User: The target is the IrrE N-terminal-like domain-containing protein.
Target sequence: MTVNICGIPHKVIECEDNFNIDTHFGMIDYAKCEIKINKDLTEQGKKETICHEMVHGILVHLGYEEYSQNEQFVQALGNAIYQGFEIKEN
Starting binder, the first baseline: SDEYDSEKFSENTAKMLKKQAKQLKQKAEKTTDPSAKDKLKKEIIIQFEIIEKVFQILLENTYDSKKEKAKIFFKNNQDVLYKAYQEILSQ
Structures and binding effects alike are computed here, so nothing below is an experimental finding. First swap: L58F. Leu58 sits in the binder's second helix, against the target's Ile58, Ile81 and Phe85. Rate L58F as positive, negative or null for predicted affinity.

Reply: Positive, most likely. Phe58 keeps those three contacts and adds the target's Cys51, Met54, Val55 and Ile87. A likely reason is size: the larger aromatic ring fills more of a greasy pocket. L58F is carried forward into the baseline.

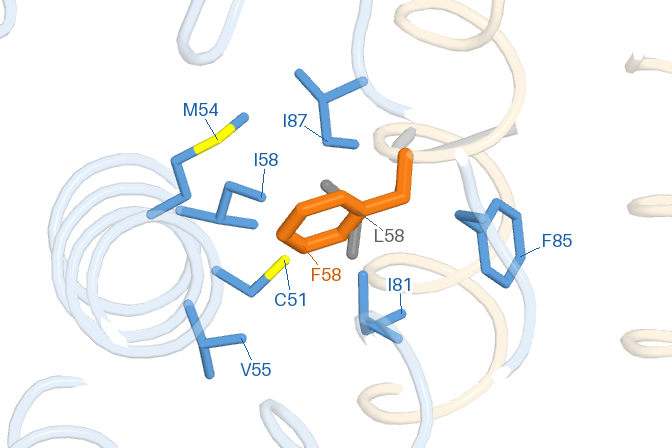
L58F in close-up, with the old side chain gray, the new one orange and the target's Cys51, Met54, Val55, Ile58, Ile81, Phe85 and Ile87 blue. Throughout, dashed lines are the polar contacts of just the one model drawn; only those that persist from model to model count as bonds in the text.

User: Next, a double mutant: E43F with F58Y, both in helix 2. Glu43 hydrogen-bonds to the target's Tyr67 and rests against it, while Phe58 fills the pocket just described. Label the E43F, F58Y variant as a predicted gain, loss or neutral.

Reply: Loss, and a large one in the predictions. The model doesn't settle on a reliable placement for this mutant, so there are no new contacts to read. Tyr58 would bring a polar hydroxyl into a greasy pocket, which may hurt, but the two swaps can't be separated. The baseline stays.

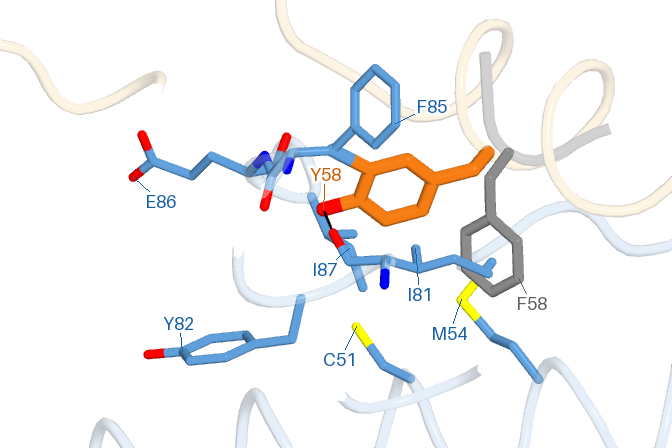
F58Y beside the target's Cys51, Met54, Ile81, Tyr82, Phe85, Glu86 and Ile87.

User: Now Y63H, in the loop after helix 2. Tyr63 lies along the target's Glu86, Ile87 and Lys88, and its side chain hydrogen-bonds to the backbone of Glu89. Which better describes the mutant: a stronger predicted binder than the baseline, or a weaker one?

Reply: A weaker one, by prediction. His63 still rests on the target's Lys88 and pairs backbone to backbone with Glu86, but the contact with Ile87 and the hydrogen bond to Glu89 are gone. The smaller ring probably covers less of this edge. Tyr63 stays.

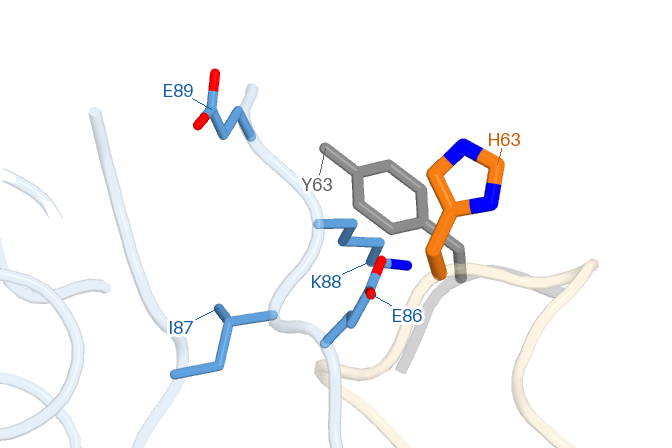
Y63H beside the target's Glu86, Ile87, Lys88 and Glu89.

User: Back to position 43, this time alone: E43R. Glu43 still has its hydrogen bond and its contact with the target's Tyr67. Any predicted binding benefit from E43R?

Reply: No benefit, no harm: the prediction is about level. Arg43 forms a salt bridge with the target's Glu66, and its own backbone hydrogen-bonds to Tyr67. The new charge pairing perhaps makes up for what Glu43 gave. The baseline keeps Glu43.

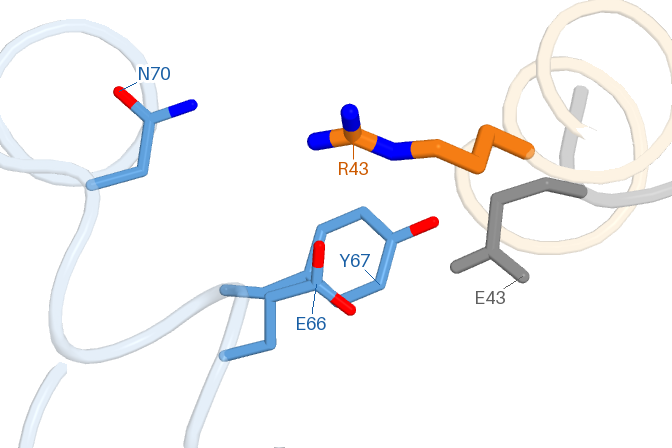
E43R beside the target's Glu66, Tyr67 and Asn70.

User: Same position, an aromatic instead: E43Y, replacing the same Glu43 contacts with the target's Tyr67. Would E43Y leave the binder binding the target any differently from the baseline, as modelled?

Reply: No, essentially no differently in the predictions. Tyr43 lies against the target's Glu66 and Tyr67 and hydrogen-bonds to Asn70. A side chain that is both aromatic and polar seems able to replace Glu43's contacts here, without improving on them. Glu43 remains.

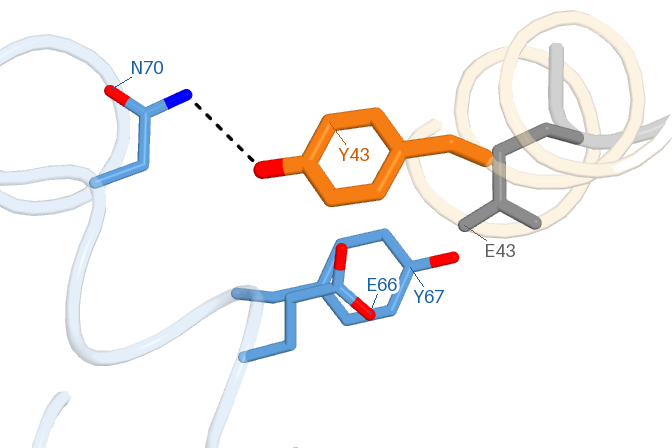
E43Y beside the target's Glu66, Tyr67 and Asn70.

User: Over to helix 3 and F73R. Phe73 packs against the target's Ala80, Gln83, Gly84 and Phe85. What does F73R do to predicted binding?

Reply: It weakens it, by prediction. Arg73 makes only a glancing contact with the target's Gly84. Swapping an aromatic ring for a charged chain probably gives up greasy contact that the charge doesn't repay. The baseline keeps Phe73.

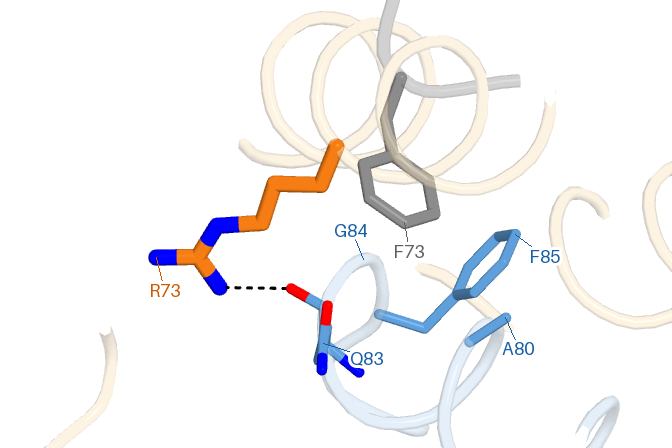
F73R beside the target's Ala80, Gln83, Gly84 and Phe85.

User: Another pair in helix 2: I50F with F58W. Ile50 touches the target's Tyr64, Tyr67 and Phe73; Phe58 sits in its pocket of Cys51, Met54, Val55, Ile58, Ile81, Phe85 and Ile87. Rate the pair as positive, negative or null for predicted affinity.

Reply: Negative, most likely, and strongly so. Again the model finds no placement it trusts, so the new contacts are unknown. Both swaps add bulk where the binder is already close to the target, and crowding is a fair guess, though neither swap can be blamed alone. Neither is kept.

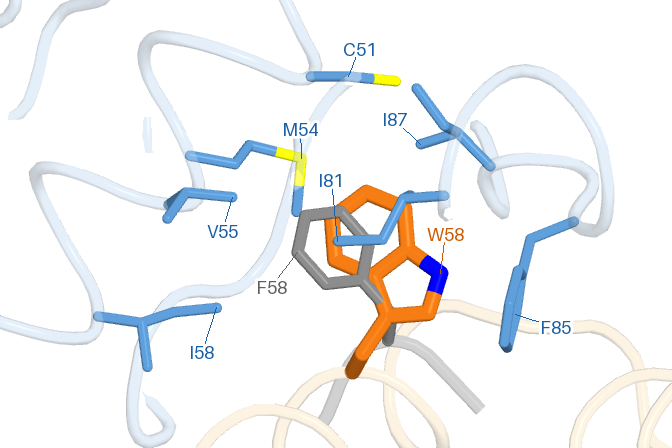
F58W beside the target's Cys51, Met54, Val55, Ile58, Ile81, Phe85 and Ile87.

User: Q47R, also in helix 2. Gln47 rests on the target's Tyr67 and Phe73. Label the Q47R variant as a predicted gain, loss or neutral.

Reply: Gain, by prediction. Arg47 holds on to the target's Phe73 but lets go of Tyr67, which the binder's Ile46 now touches instead. Those contacts are traded rather than clearly increased, so they don't explain the improvement. Arg47 joins Phe58 in the baseline.

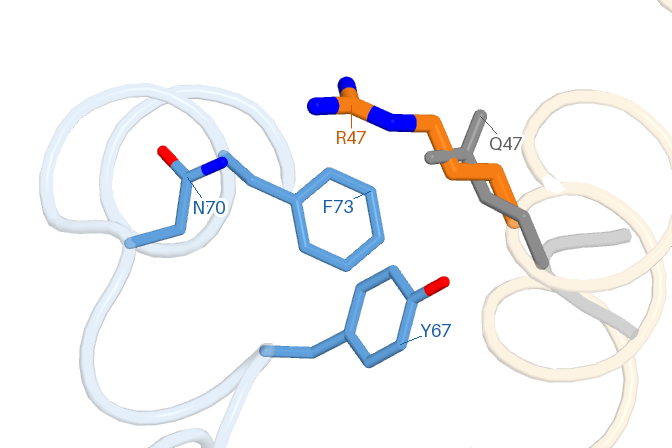
Q47R beside the target's Tyr67, Asn70 and Phe73.

User: Next door is I46F. Ile46 packs against the target's Tyr67. Which better describes the mutant: a stronger predicted binder than the baseline, or a weaker one?

Reply: A weaker one, and by a wide margin in the predictions. Phe46 actually touches more, reaching the target's Tyr64 as well as Tyr67. The local contacts therefore don't explain the drop, and a bigger contact isn't automatically a better one. Ile46 stays.

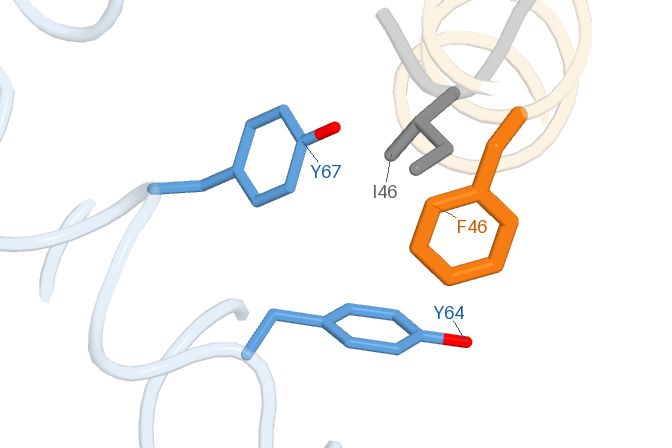
I46F beside the target's Tyr64 and Tyr67.

User: L59D, near the end of helix 2. Leu59 packs on the target's Phe85. Any predicted binding benefit?

Reply: None. It's a liability, as modelled. Asp59 hardly reaches the target's Phe85, and the binder's Tyr63 loses its hydrogen bond to the backbone of Glu89. A negative charge is probably a poor partner for an aromatic ring that had a greasy neighbor. Leu59 is retained.

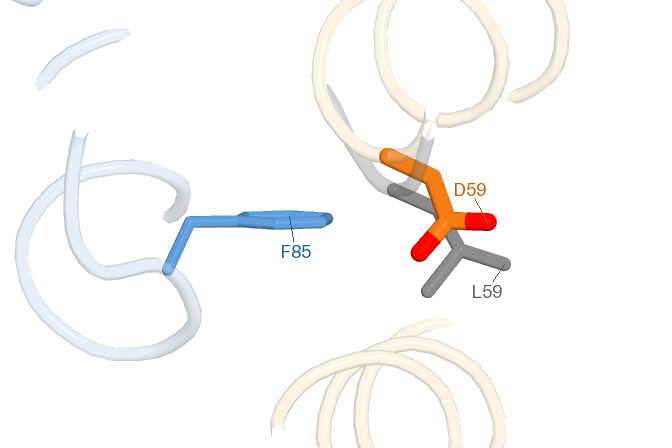
L59D beside the target's Phe85.

User: N12K, in helix 1. Asn12 has no lasting contact with the target. Would the swap leave the binder binding any differently from the baseline, as predicted?

Reply: Yes, more weakly. Lys12 makes no lasting contact either, and the small shifts elsewhere go both ways, so the contacts don't explain the loss. Asn12 stays.

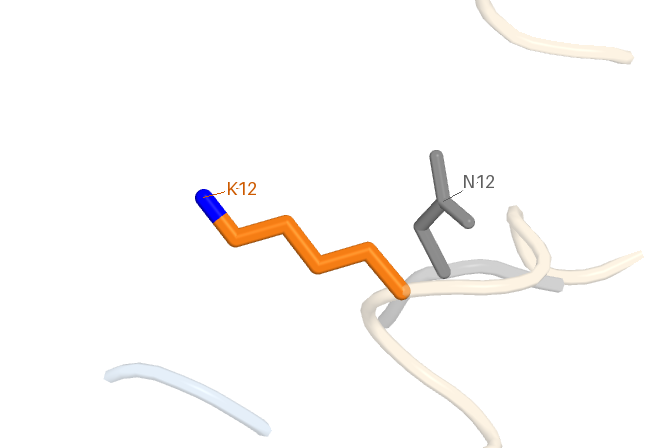
N12K, with the old binder laid onto the new pose; no target residue is close enough to be drawn.

User: Two swaps together in helix 1: T13G and Q20E. Thr13 only grazes the target's Gln83, while Gln20's side chain hydrogen-bonds to the backbone of Gln72. What does the pair do to predicted binding?

Reply: It strengthens it, by prediction. Gly13's backbone now hydrogen-bonds to the target's Asn79, while Glu20 has no lasting contact. Losing the side chain at 13 may allow a closer approach, but the swaps arrive together, so the credit can't be divided. Gly13 and Glu20 both enter the baseline, beside Arg47 and Phe58.

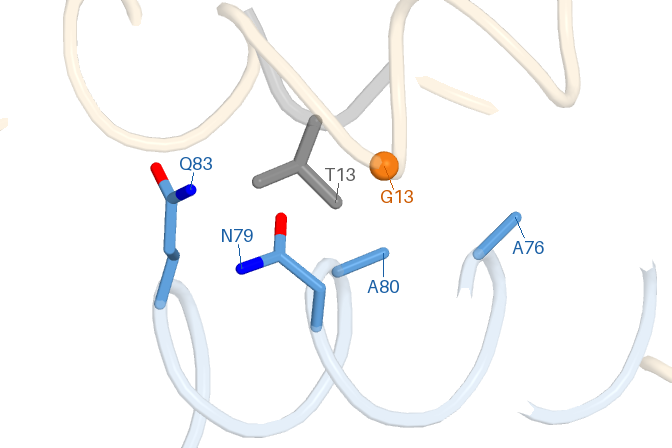
T13G beside the target's Ala76, Asn79, Ala80 and Gln83.

User: Position 43 again, with E43D. In this baseline, Glu43 makes only slight contact with the target's Tyr67. Rate E43D as positive, negative or null for predicted affinity.

Reply: Negative, most likely. Asp43 hydrogen-bonds to the target's Tyr67 and rests on it, which looks like an improvement on the spot. Farther off, the binder's Lys66 loses its salt bridge with Glu86, which may contribute to the loss. Glu43 stays.

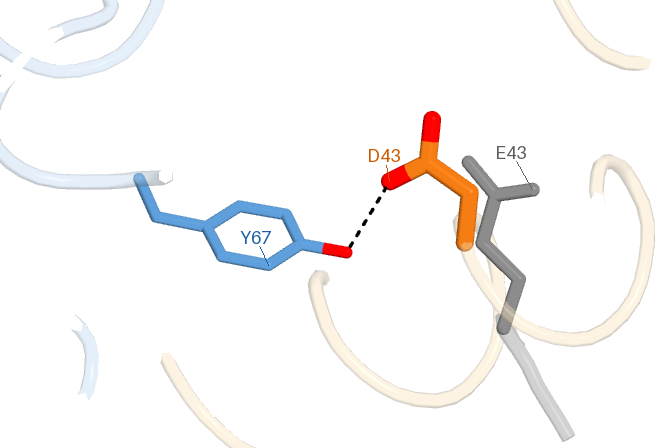
E43D beside the target's Tyr67.

User: A gentler change at position 73: F73Y. Phe73 now packs on the target's Gln83 and Gly84. Label the F73Y variant as a predicted gain, loss or neutral.

Reply: Loss, by prediction. Tyr73 keeps both contacts, adds Ala80, and its side chain hydrogen-bonds to that residue's backbone. The extra hydroxyl earns a bond yet no predicted benefit, and the local contacts don't say why. Phe73 stays.

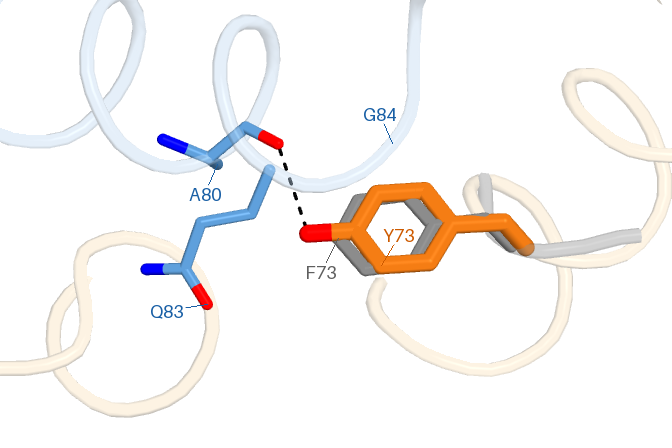
F73Y beside the target's Ala80, Gln83 and Gly84.

User: L59I, then, which keeps position 59 greasy. Leu59 packs on the target's Phe85. Is the mutant a stronger predicted binder than the baseline, or a weaker one?

Reply: A weaker one, and far weaker as predicted. Ile59 still packs on the target's Phe85, so the contacts don't explain it. Being greasy is evidently not enough at this position; the particular shape of leucine may matter. Leu59 stays.

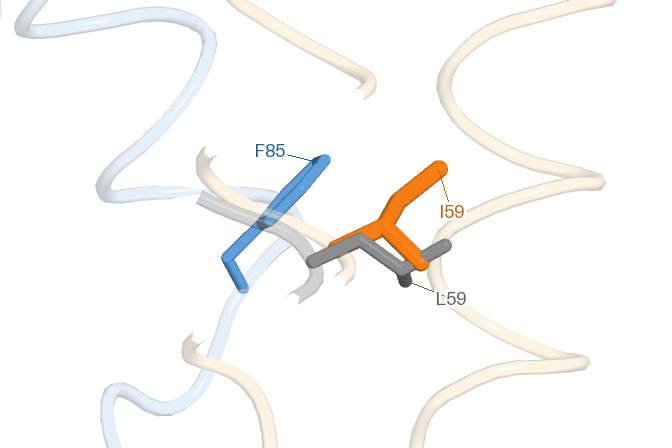
L59I beside the target's Phe85.

User: M16Q, in helix 1. Met16 rests on the target's Ala76. Any predicted binding benefit from M16Q?

Reply: No benefit, no harm, by prediction. Gln16 rests on the same alanine. The two side chains are similar in size, which may be why the more polar one is tolerated. The baseline keeps Met16.

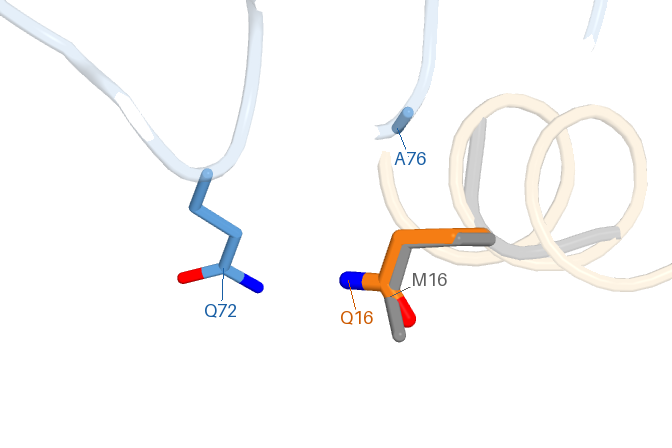
M16Q beside the target's Gln72 and Ala76.

User: Y4L, in the loop before helix 1. Tyr4 has no lasting contact with the target. Would Y4L leave the binder binding any differently from the baseline, as modelled?

Reply: No, essentially no differently. Leu4 has no lasting contact either, which fits a position away from the interface. Tyr4 stays.

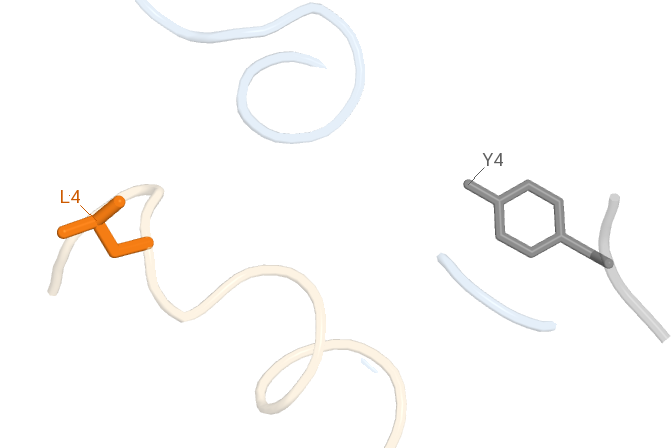
Y4L, with the old binder laid onto the new pose; no target residue is close enough to be drawn.

User: N12K returns, now paired with Y82K in helix 3. Asn12 lightly touches the target's Asn79 and Gln83; Tyr82 has no lasting contact. What does the pair do to predicted binding?

Reply: It weakens it greatly, by prediction. Lys12 touches the same two residues just as lightly, and Lys82 touches nothing for long. The contacts don't account for so large a drop, and Y82K has no test of its own. Neither swap is kept.

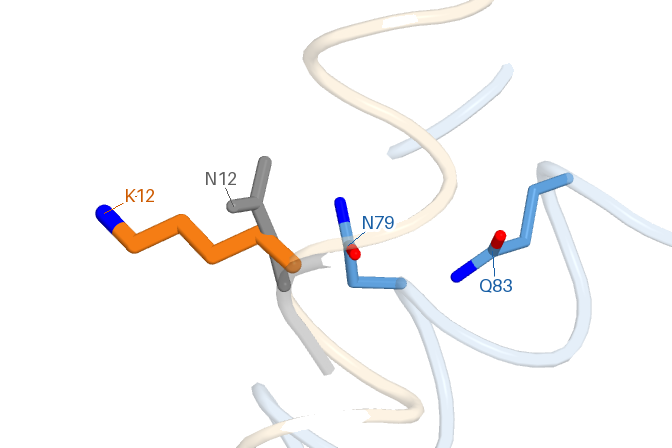
N12K beside the target's Asn79 and Gln83.

User: N61D with F73Y. Asn61, at the end of helix 2, packs on the target's Asn4 and Met54, its side chain hydrogen-bonds to Asn4's backbone, and its own backbone pairs with that of Lys88. Phe73 packs on Gln83 and Gly84. Rate the pair as positive, negative or null for predicted affinity.

Reply: Negative, most likely, and by a large margin. Asp61 turns to the target's Asn4, Ile5 and Cys6, with side-chain hydrogen bonds to the backbone of Cys6 and Gly7, but the backbone pairing with Lys88 is lost. Tyr73 keeps only Gly84. Losing that pairing may matter, but F73Y is also unfavorable alone, so N61D's share is unclear. The baseline stands.

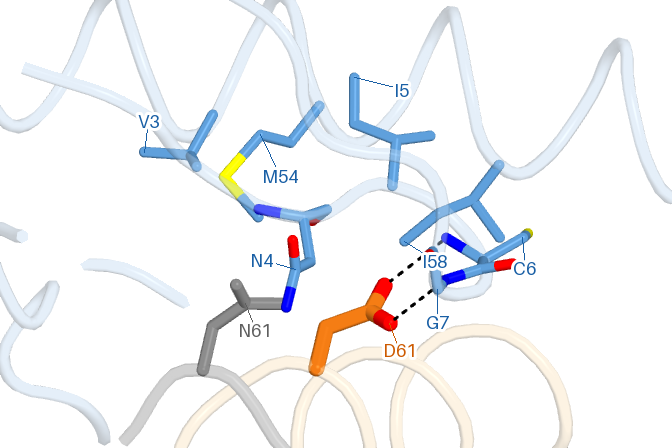
N61D beside the target's Val3, Asn4, Ile5, Cys6, Gly7, Met54 and Ile58.

User: Which design is best overall?

Reply: The baseline as it now stands, with L58F, Q47R, T13G and Q20E. It is predicted to bind far more strongly than the start.
Best design: SDEYDSEKFSENGAKMLKKEAKQLKQKAEKTTDPSAKDKLKKEIIIRFEIIEKVFQIFLENTYDSKKEKAKIFFKNNQDVLYKAYQEILSQ

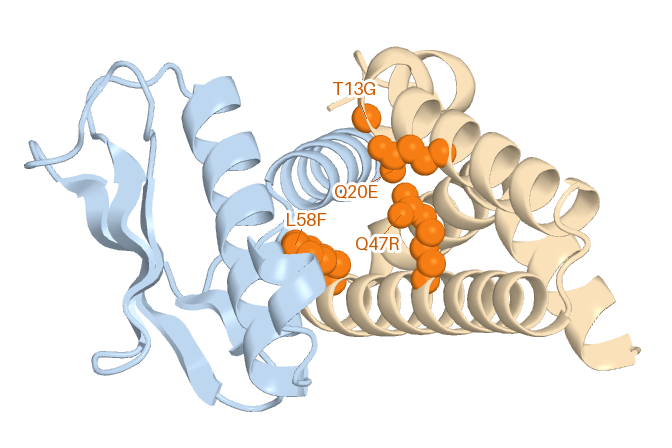
The whole final complex, with the target pale blue, the binder pale orange and the side chains that differ from the start shown as orange spheres.

User: What does this target want from a binder, then?

Reply: The predictions favor a greasy second helix at the center. Phe58 is its anchor, an aromatic ring among the target's Cys51, Met54, Val55, Ile58, Ile81, Phe85 and Ile87. Tyrosine and tryptophan there appear only in double mutants that fare badly, so they are doubtful rather than excluded. Leu59, against the target's Phe85, should stay leucine: both aspartate and isoleucine lose. Ile46 is better left alone than enlarged to phenylalanine, and Arg47 is favored over glutamine.

At the edges, Phe73 suits the surface around the target's Gln83 and Gly84 better than arginine or tyrosine does. Tyr63 is preferred to histidine along Glu86 to Glu89. Asn61 is worth keeping for its bonds to Asn4 and Lys88, though its one test is confounded.

In helix 1, Gly13 and Glu20 are favored as a pair, with their separate shares unknown, and lysine at position 12 is best avoided. Positions 4 and 16 tolerate the one swap tried at each. Position 43 accepts glutamate, arginine or tyrosine about equally, but not aspartate.

Above all, the predictions warn against judging a swap by its local contacts: I46F, F73Y and E43D each gain some and still lose ground.